# Designing a minibinder for a DUF2147 protein

The target is a DUF2147 domain-containing protein from Terriglobus roseus.

Target sequence: MRVFGAASLLLMCGFLQLSTNVVRAQQNGILGYWKEPGGSVIHVATCGKDVCATLAAISPTAPGRVDNNNPDAGLRTRSLCGLRLGEGFQMVNPTKAEDGKLYDPKSGRTYNGRMESHGDVLSLRGYVGISLLGRTEKWNRTSETAVCKQ

Starting binder sequence: NNAPLDMSDEELTAAKVQYFRENIGSPEAIKSAISAIEFEMLTEEEVDQIAEVYREAGMTEIADLIQEGRREYVANGGYSEALEKLREIAQ

Folding the sequences together gives this model.
Amino acid sequence: MRVFGAASLLLMCGFLQLSTNVVRAQQNGILGYWKEPGGSVIHVATCGKDVCATLAAISPTAPGRVDNNNPDAGLRTRSLCGLRLGEGFQMVNPTKAEDGKLYDPKSGRTYNGRMESHGDVLSLRGYVGISLLGRTEKWNRTSETAVCKQ
Amino acid sequence: NNAPLDMSDEELTAAKVQYFRENIGSPEAIKSAISAIEFEMLTEEEVDQIAEVYREAGMTEIADLIQEGRREYVANGGYSEALEKLREIAQ
Repeated sequence: MRVFGAASLLLMCGFLQLSTNVVRAQQNGILGYWKEPGGSVIHVATCGKDVCATLAAISPTAPGRVDNNNPDAGLRTRSLCGLRLGEGFQMVNPTKAEDGKLYDPKSGRTYNGRMESHGDVLSLRGYVGISLLGRTEKWNRTSETAVCKQ
Repeated sequence: NNAPLDMSDEELTAAKVQYFRENIGSPEAIKSAISAIEFEMLTEEEVDQIAEVYREAGMTEIADLIQEGRREYVANGGYSEALEKLREIAQ
């Protein structure tokens, strides 16, 4: 009773606390799953030396699931699910990446991109020319995961 | 260079307007305004404030073309003669 029960319970409690702390620490930066205002889920992850953003789930209210507005006619039939929307981001620190490209399938336009997280909010700026001449969207961290195949 | 991502909308607008004030004689600033209009990176209010920077400097033709450029671009679904004239001026 004294050796088996008490020692086993203490080890299990300590292990669970360690696991919780590791998960919380890993969710401080730009990496992870983010919900954009329209309800789609974006996965921000490392891709080689860069950071990329991939469409992980399409909002139920999205107008379509195909890249109809792409300026390249040869790409207009491709699926949006699993599409790389962001690429080439250079990580400056865990909460900031710069000098990326962002593709918006609604407009078919590609912007220069920056992103920065503050807790559970990710700010993405798409811009042309200088970073000042742009627009910023705010995405919320989510526990929802990919339903689109990579 | 890189404006902070945590600026308020009002701070960002003021910074945009200040950029044009500081670069009033530059062809590059005019090209930037054209691109920002075409990519819908400026609100109508921001376009009006930028045009006023040029108007206050006595550049009334450029100011008028900036405002008409945005209005035409929206109304015509992605085309404006005023923006083309601005592009020629910036050459």

Nothing here is measured experimentally: the structures and the effects on binding are all computed predictions.

## Round 1

What does Phe39Asp do to the starting binder?

It brings a large predicted loss. Phe39, in the binder's second helix, rests against target Arg109, Tyr111 and Val128, whereas the aspartate variant cannot be placed reliably. A short, charged side chain probably cannot cover this largely nonpolar patch.

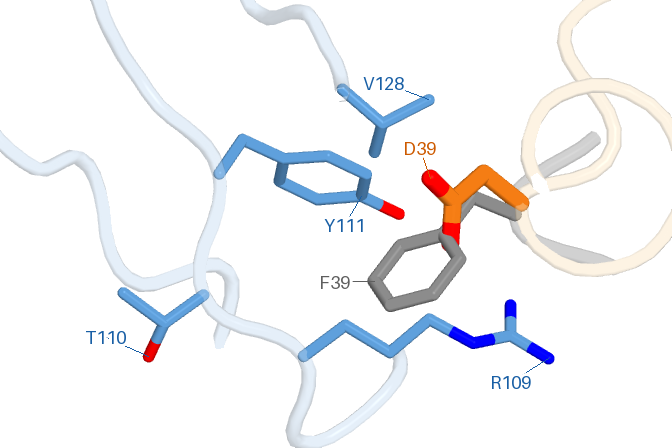
Phe39Asp overlaid on the earlier pose, with the old side chain gray, the new one orange, and target Arg109, Thr110, Tyr111 and Val128 blue. The close-ups each come from a single predicted structure, whose polar contacts are dashed; the description keeps to bonds found in a majority of the models.

## Round 2

How does the starting design respond to Met41Gly?

The mutation is predicted to diminish binding sharply. From a binder loop, Met41 reaches target Tyr111, Leu133, Gly134 and Arg135. Glycine leaves no dependable bound arrangement, plausibly because it empties that site and loosens the loop.

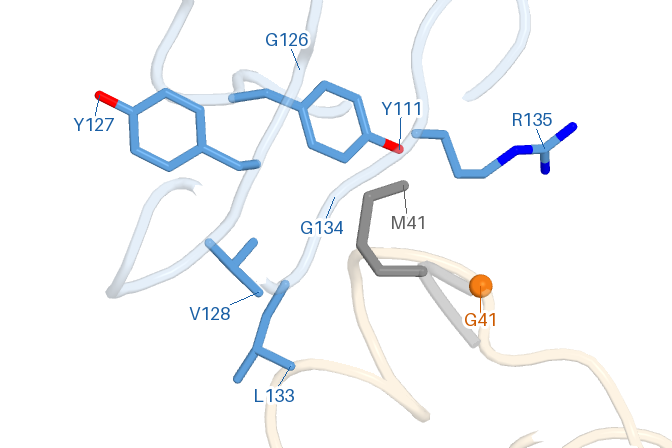
Met41Gly overlaid on the earlier pose, near target Tyr111, Leu133, Gly134 and Arg135.

## Round 3

Does Asn1His/Asn2Gln, at the binder's N-terminus, make a difference?

The pair is predicted to be neutral and is not kept. Asn1 grazes target Ser131 and Leu132, while His1 finds no lasting partner. Asn2 hydrogen-bonds to target Glu98 and touches Arg114, while Gln2 only brushes Ser131. Neighboring contacts also shift, suggesting an adaptable tail.

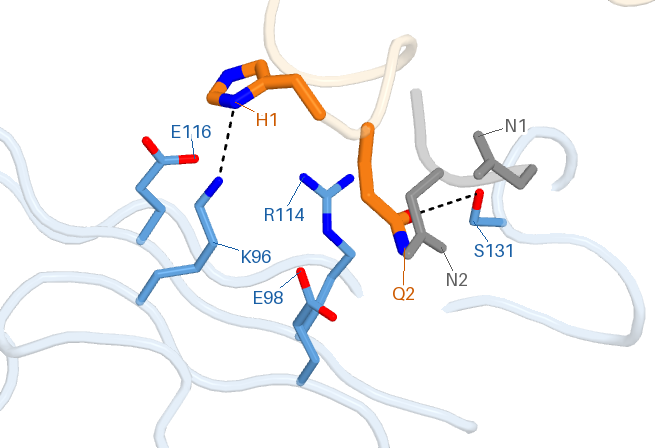
Asn1His/Asn2Gln near target Glu98, Arg114 and Ser131.

## Round 4

What happens with Phe39Gln?

It is predicted to be strongly deleterious, so the starting design remains the current lead. Without the ring against target Arg109, Tyr111 and Val128, no reliable complex emerges. Since glutamine is uncharged, the loss with aspartate probably reflects more than charge.

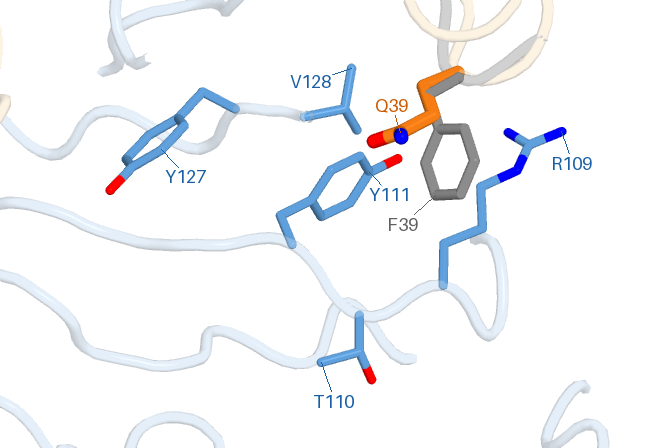
Phe39Gln overlaid on the earlier pose, beside target Arg109, Tyr111 and Val128.

## Round 5

How does Phe39Tyr compare?

It is predicted to boost binding and becomes the current lead. Tyrosine keeps the ring's contacts with target Arg109, Tyr111 and Val128. Elsewhere, binder Ala36 meets target Leu133, while binder Pro4 and Leu5 lose links to target Arg125 and Arg114, respectively. An aromatic ring appears to suit the site, but the contacts do not explain the hydroxyl's advantage.

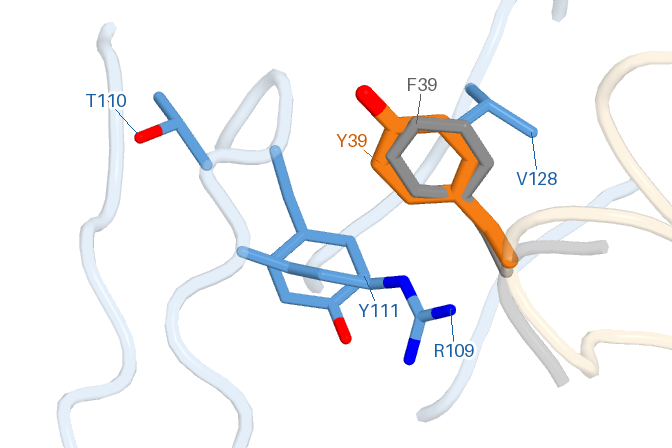
Phe39Tyr beside target Arg109, Tyr111 and Val128.

## Round 6

What follows from Ala15Ile in the binder's first helix?

The result is a large predicted loss. Both residues touch target Leu132, and binder Leu5 even regains target Arg114, so the contacts offer no clear cause. Isoleucine branches at its beta carbon, which may suit this helical position poorly.

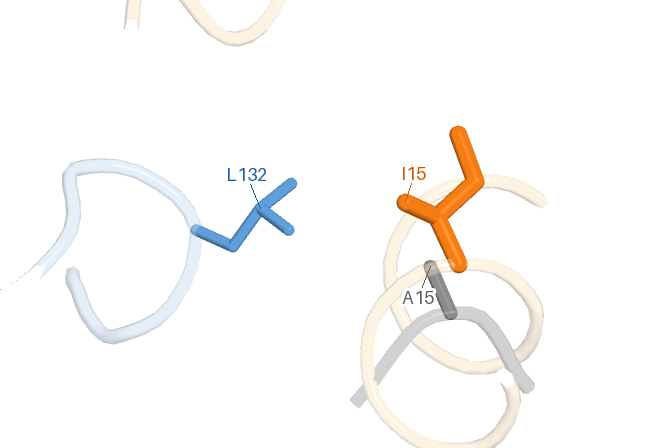
Ala15Ile next to target Leu132.

## Round 7

How does the pair Ala15Val/Tyr19His fare?

It is predicted to diminish binding greatly. Val15 retains alanine's contact with target Leu132. One helical turn away, Tyr19 lies against target Ile130, but His19 meets Leu132 instead. Beta-branching, the uncovering of Ile130, or both could be responsible.

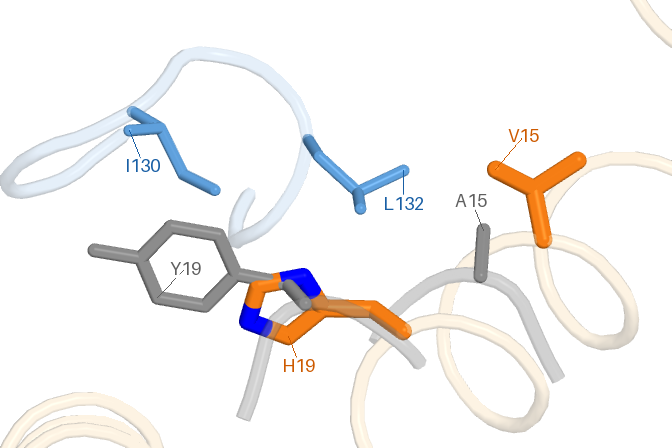
Ala15Val/Tyr19His with target Ile130 and Leu132.

## Round 8

What is the effect of Tyr39Phe/Met41Glu?

The combination is predicted to be strongly deleterious. In the current lead, these positions cover target Arg109, Tyr111, Val128 and Leu133 through Arg135; the variant has no trustworthy placement. Phe39 merely restores the starting residue, which supports a modelled complex, so the lost placement points to Glu41. Burying a carboxylate in methionine's site is probably costly.

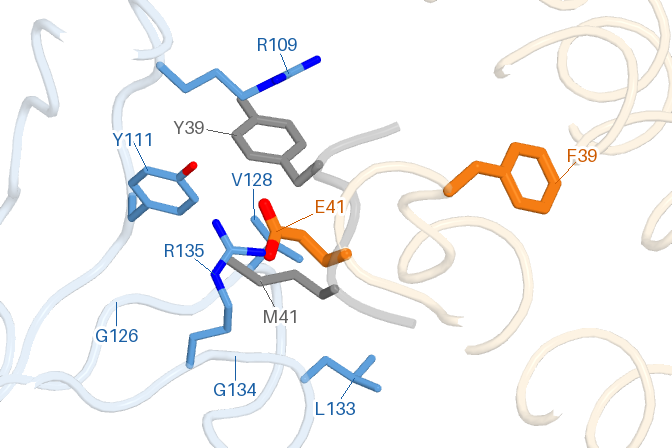
Tyr39Phe/Met41Glu overlaid on the earlier pose, with target Arg109, Tyr111, Val128 and Leu133.

## Round 9

What does Leu12Glu do in the binder's first helix?

It yields a predicted gain and joins Tyr39 in the current lead. Leucine only skims target Arg125 and Leu132, whereas glutamate forms a salt bridge with Arg125. Binder Lys16 now lies close to that arginine, so the acid may also ease repulsion between them. Binder Leu5 gains contacts with target Arg114 and Met115, while binder Ala36 leaves target Leu133.

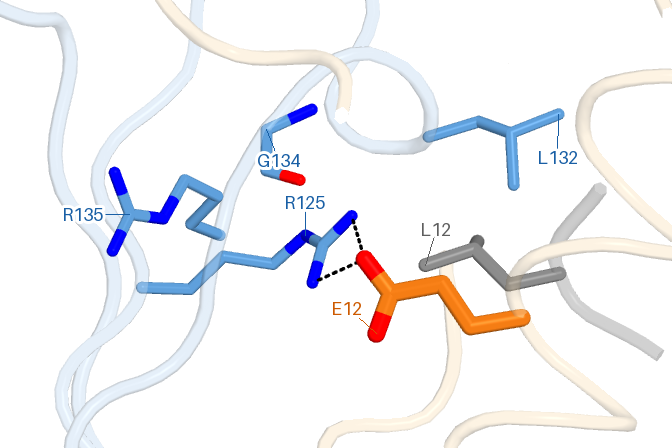
Leu12Glu near target Arg125 and Leu132.

## Round 10

What comes of Ala15Met/Met41Phe?

Together they are predicted to be beneficial, and both are carried forward. Met15 settles against target Leu132, which alanine now scarcely reaches. Phe41 keeps methionine's contacts with target Tyr111, Val128, Leu133 and Gly134, gives up Arg135, and adds Gly126 and Tyr127. Binder Tyr39 loses a backbone hydrogen bond to target Tyr111. Fuller nonpolar packing may explain the gain, though neither mutation can be credited alone.

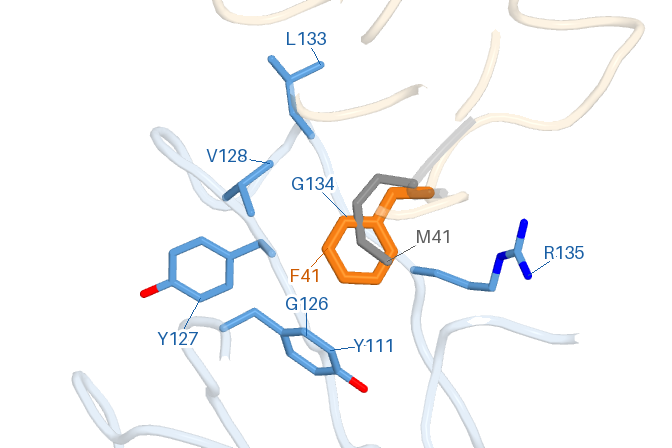
Met41Phe among target Tyr111, Gly126, Tyr127, Val128 and Leu133.

## Round 11

Does Ser35Asp, in the binder's second helix, change the picture?

Predicted binding is essentially unchanged, and the current lead keeps serine. Aspartate leans on target Val128, which serine only grazes, but a carboxylate presumably has little to gain from a nonpolar neighbor.

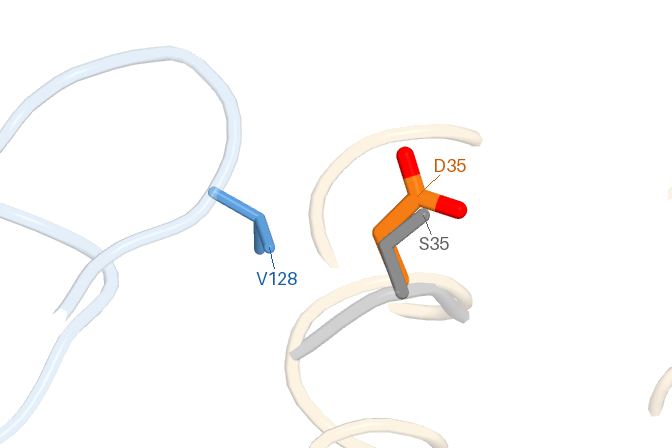
Ser35Asp beside target Val128.

## Round 12

How does the current lead respond to Lys16Asn/Phe41Met?

It suffers a large predicted loss. Lys16 touches target Leu132 and hydrogen-bonds to the Gly134 backbone; the shorter asparagine meets Leu133 instead. Met41 gains target Arg135 but loses the ring's contacts with Gly126, Tyr127, Val128 and Leu133. New hydrogen bonds from binder Leu5 and Glu12 apparently do not compensate. Either mutation, or both, could account for the loss.

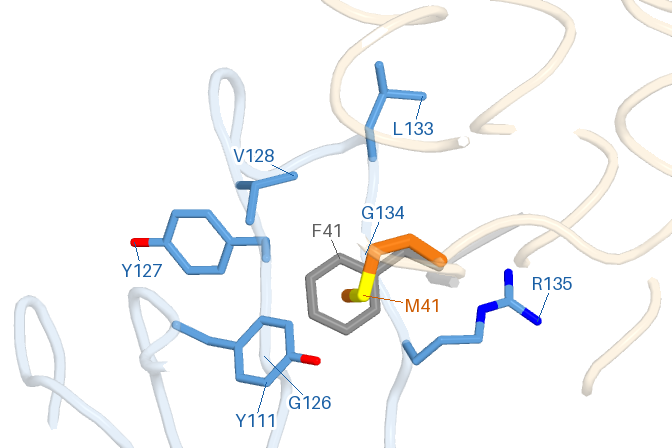
Phe41Met among target Tyr111, Val128, Leu133, Gly134 and Arg135.

## Round 13

What about Tyr39Glu?

This mutation is predicted to diminish binding sharply. Glutamate forms a salt bridge with target Arg109 and still touches Val128, but loses tyrosine's contact with Tyr111. Binder Lys16 also loses its hydrogen bond to target Gly134. A charge pair seems a poor substitute for aromatic packing here.

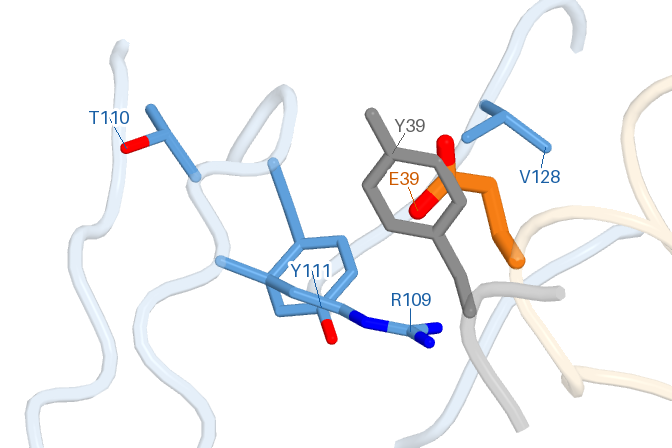
Tyr39Glu beside target Arg109, Tyr111 and Val128.

## Round 14

Where does Ser35Ala/Phe41Ile leave the design?

The pair is predicted to be neutral and is not adopted. Ala35 contacts target Val128 more fully than serine does. Ile41 keeps the ring's target partners except Gly126 and adds a backbone hydrogen bond to Arg135. Position 41 may therefore need nonpolar bulk more than aromaticity, although Ala35 could be masking a cost.

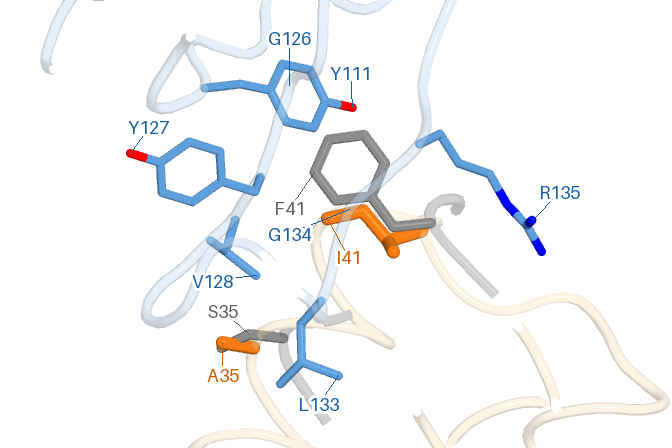
Ser35Ala/Phe41Ile with target Tyr111, Tyr127, Val128, Leu133 and Arg135.

## Round 15

What does Leu5Arg do in the binder's N-terminal loop?

It is predicted to be strongly deleterious. Leucine lies across target strand residues Arg114, Met115, Glu116, Ser123 and Arg125. Arginine retains only Glu116, with which it forms a salt bridge. The broad packing is probably worth more, and the nearby target arginines may repel the new charge.

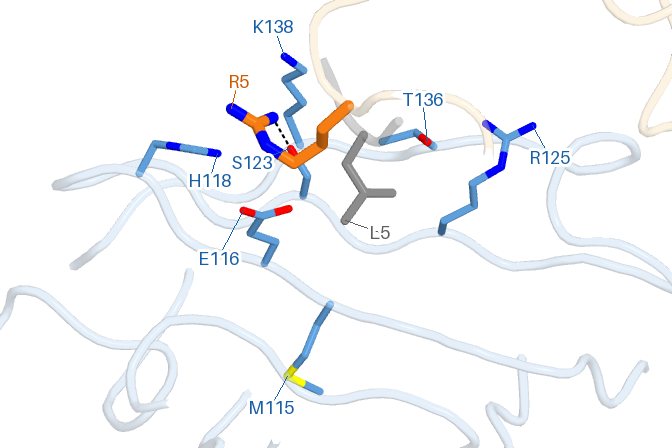
Leu5Arg near target Met115, Glu116, Ser123 and Arg125.

## Which design comes out best?

The design from round 10, carrying Leu12Glu/Ala15Met/Phe39Tyr/Met41Phe, is the best overall. It shows a large predicted gain over the start, and its interface is modelled with confidence.

Final binder sequence: NNAPLDMSDEEETAMKVQYFRENIGSPEAIKSAISAIEYEFLTEEEVDQIAEVYREAGMTEIADLIQEGRREYVANGGYSEALEKLREIAQ

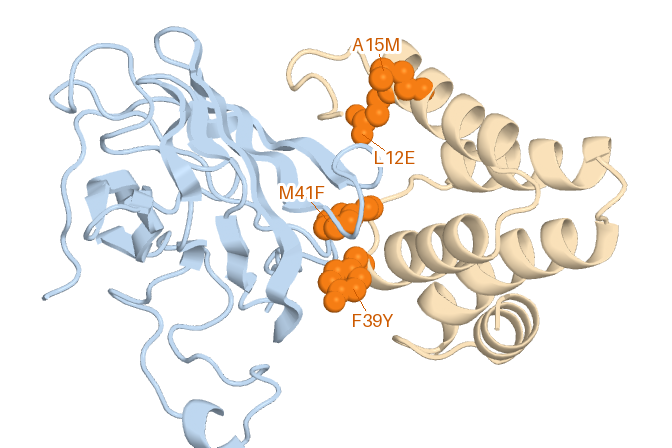
The final complex, with the target pale blue, the binder pale orange, and side chains that differ from the start as orange spheres.

## What does this target want from a binder?

The predictions favor an aromatic residue at binder position 39, tyrosine ahead of phenylalanine, against target Arg109, Tyr111 and Val128. They also favor a bulky nonpolar residue at position 41, such as phenylalanine or possibly isoleucine, among target Tyr111, Val128 and Leu133.

In the binder's first helix, they favor Glu12 paired with target Arg125. The best design also has the unbranched Met15 on target Leu132, Lys16 reaching the target's Gly134 backbone, and Tyr19 on target Ile130, though the evidence for these three comes from paired mutations. In the binder's tail, Leu5 is preferred to arginine, while the first two positions appear tolerant.

The predictions disfavor aspartate, glutamate or glutamine at binder position 39, glycine or glutamate at 41, and isoleucine, perhaps also valine, at 15. A new salt bridge is predicted to help where it replaces a marginal contact, as at position 12, and to hurt where it displaces established packing, as at positions 5 and 39.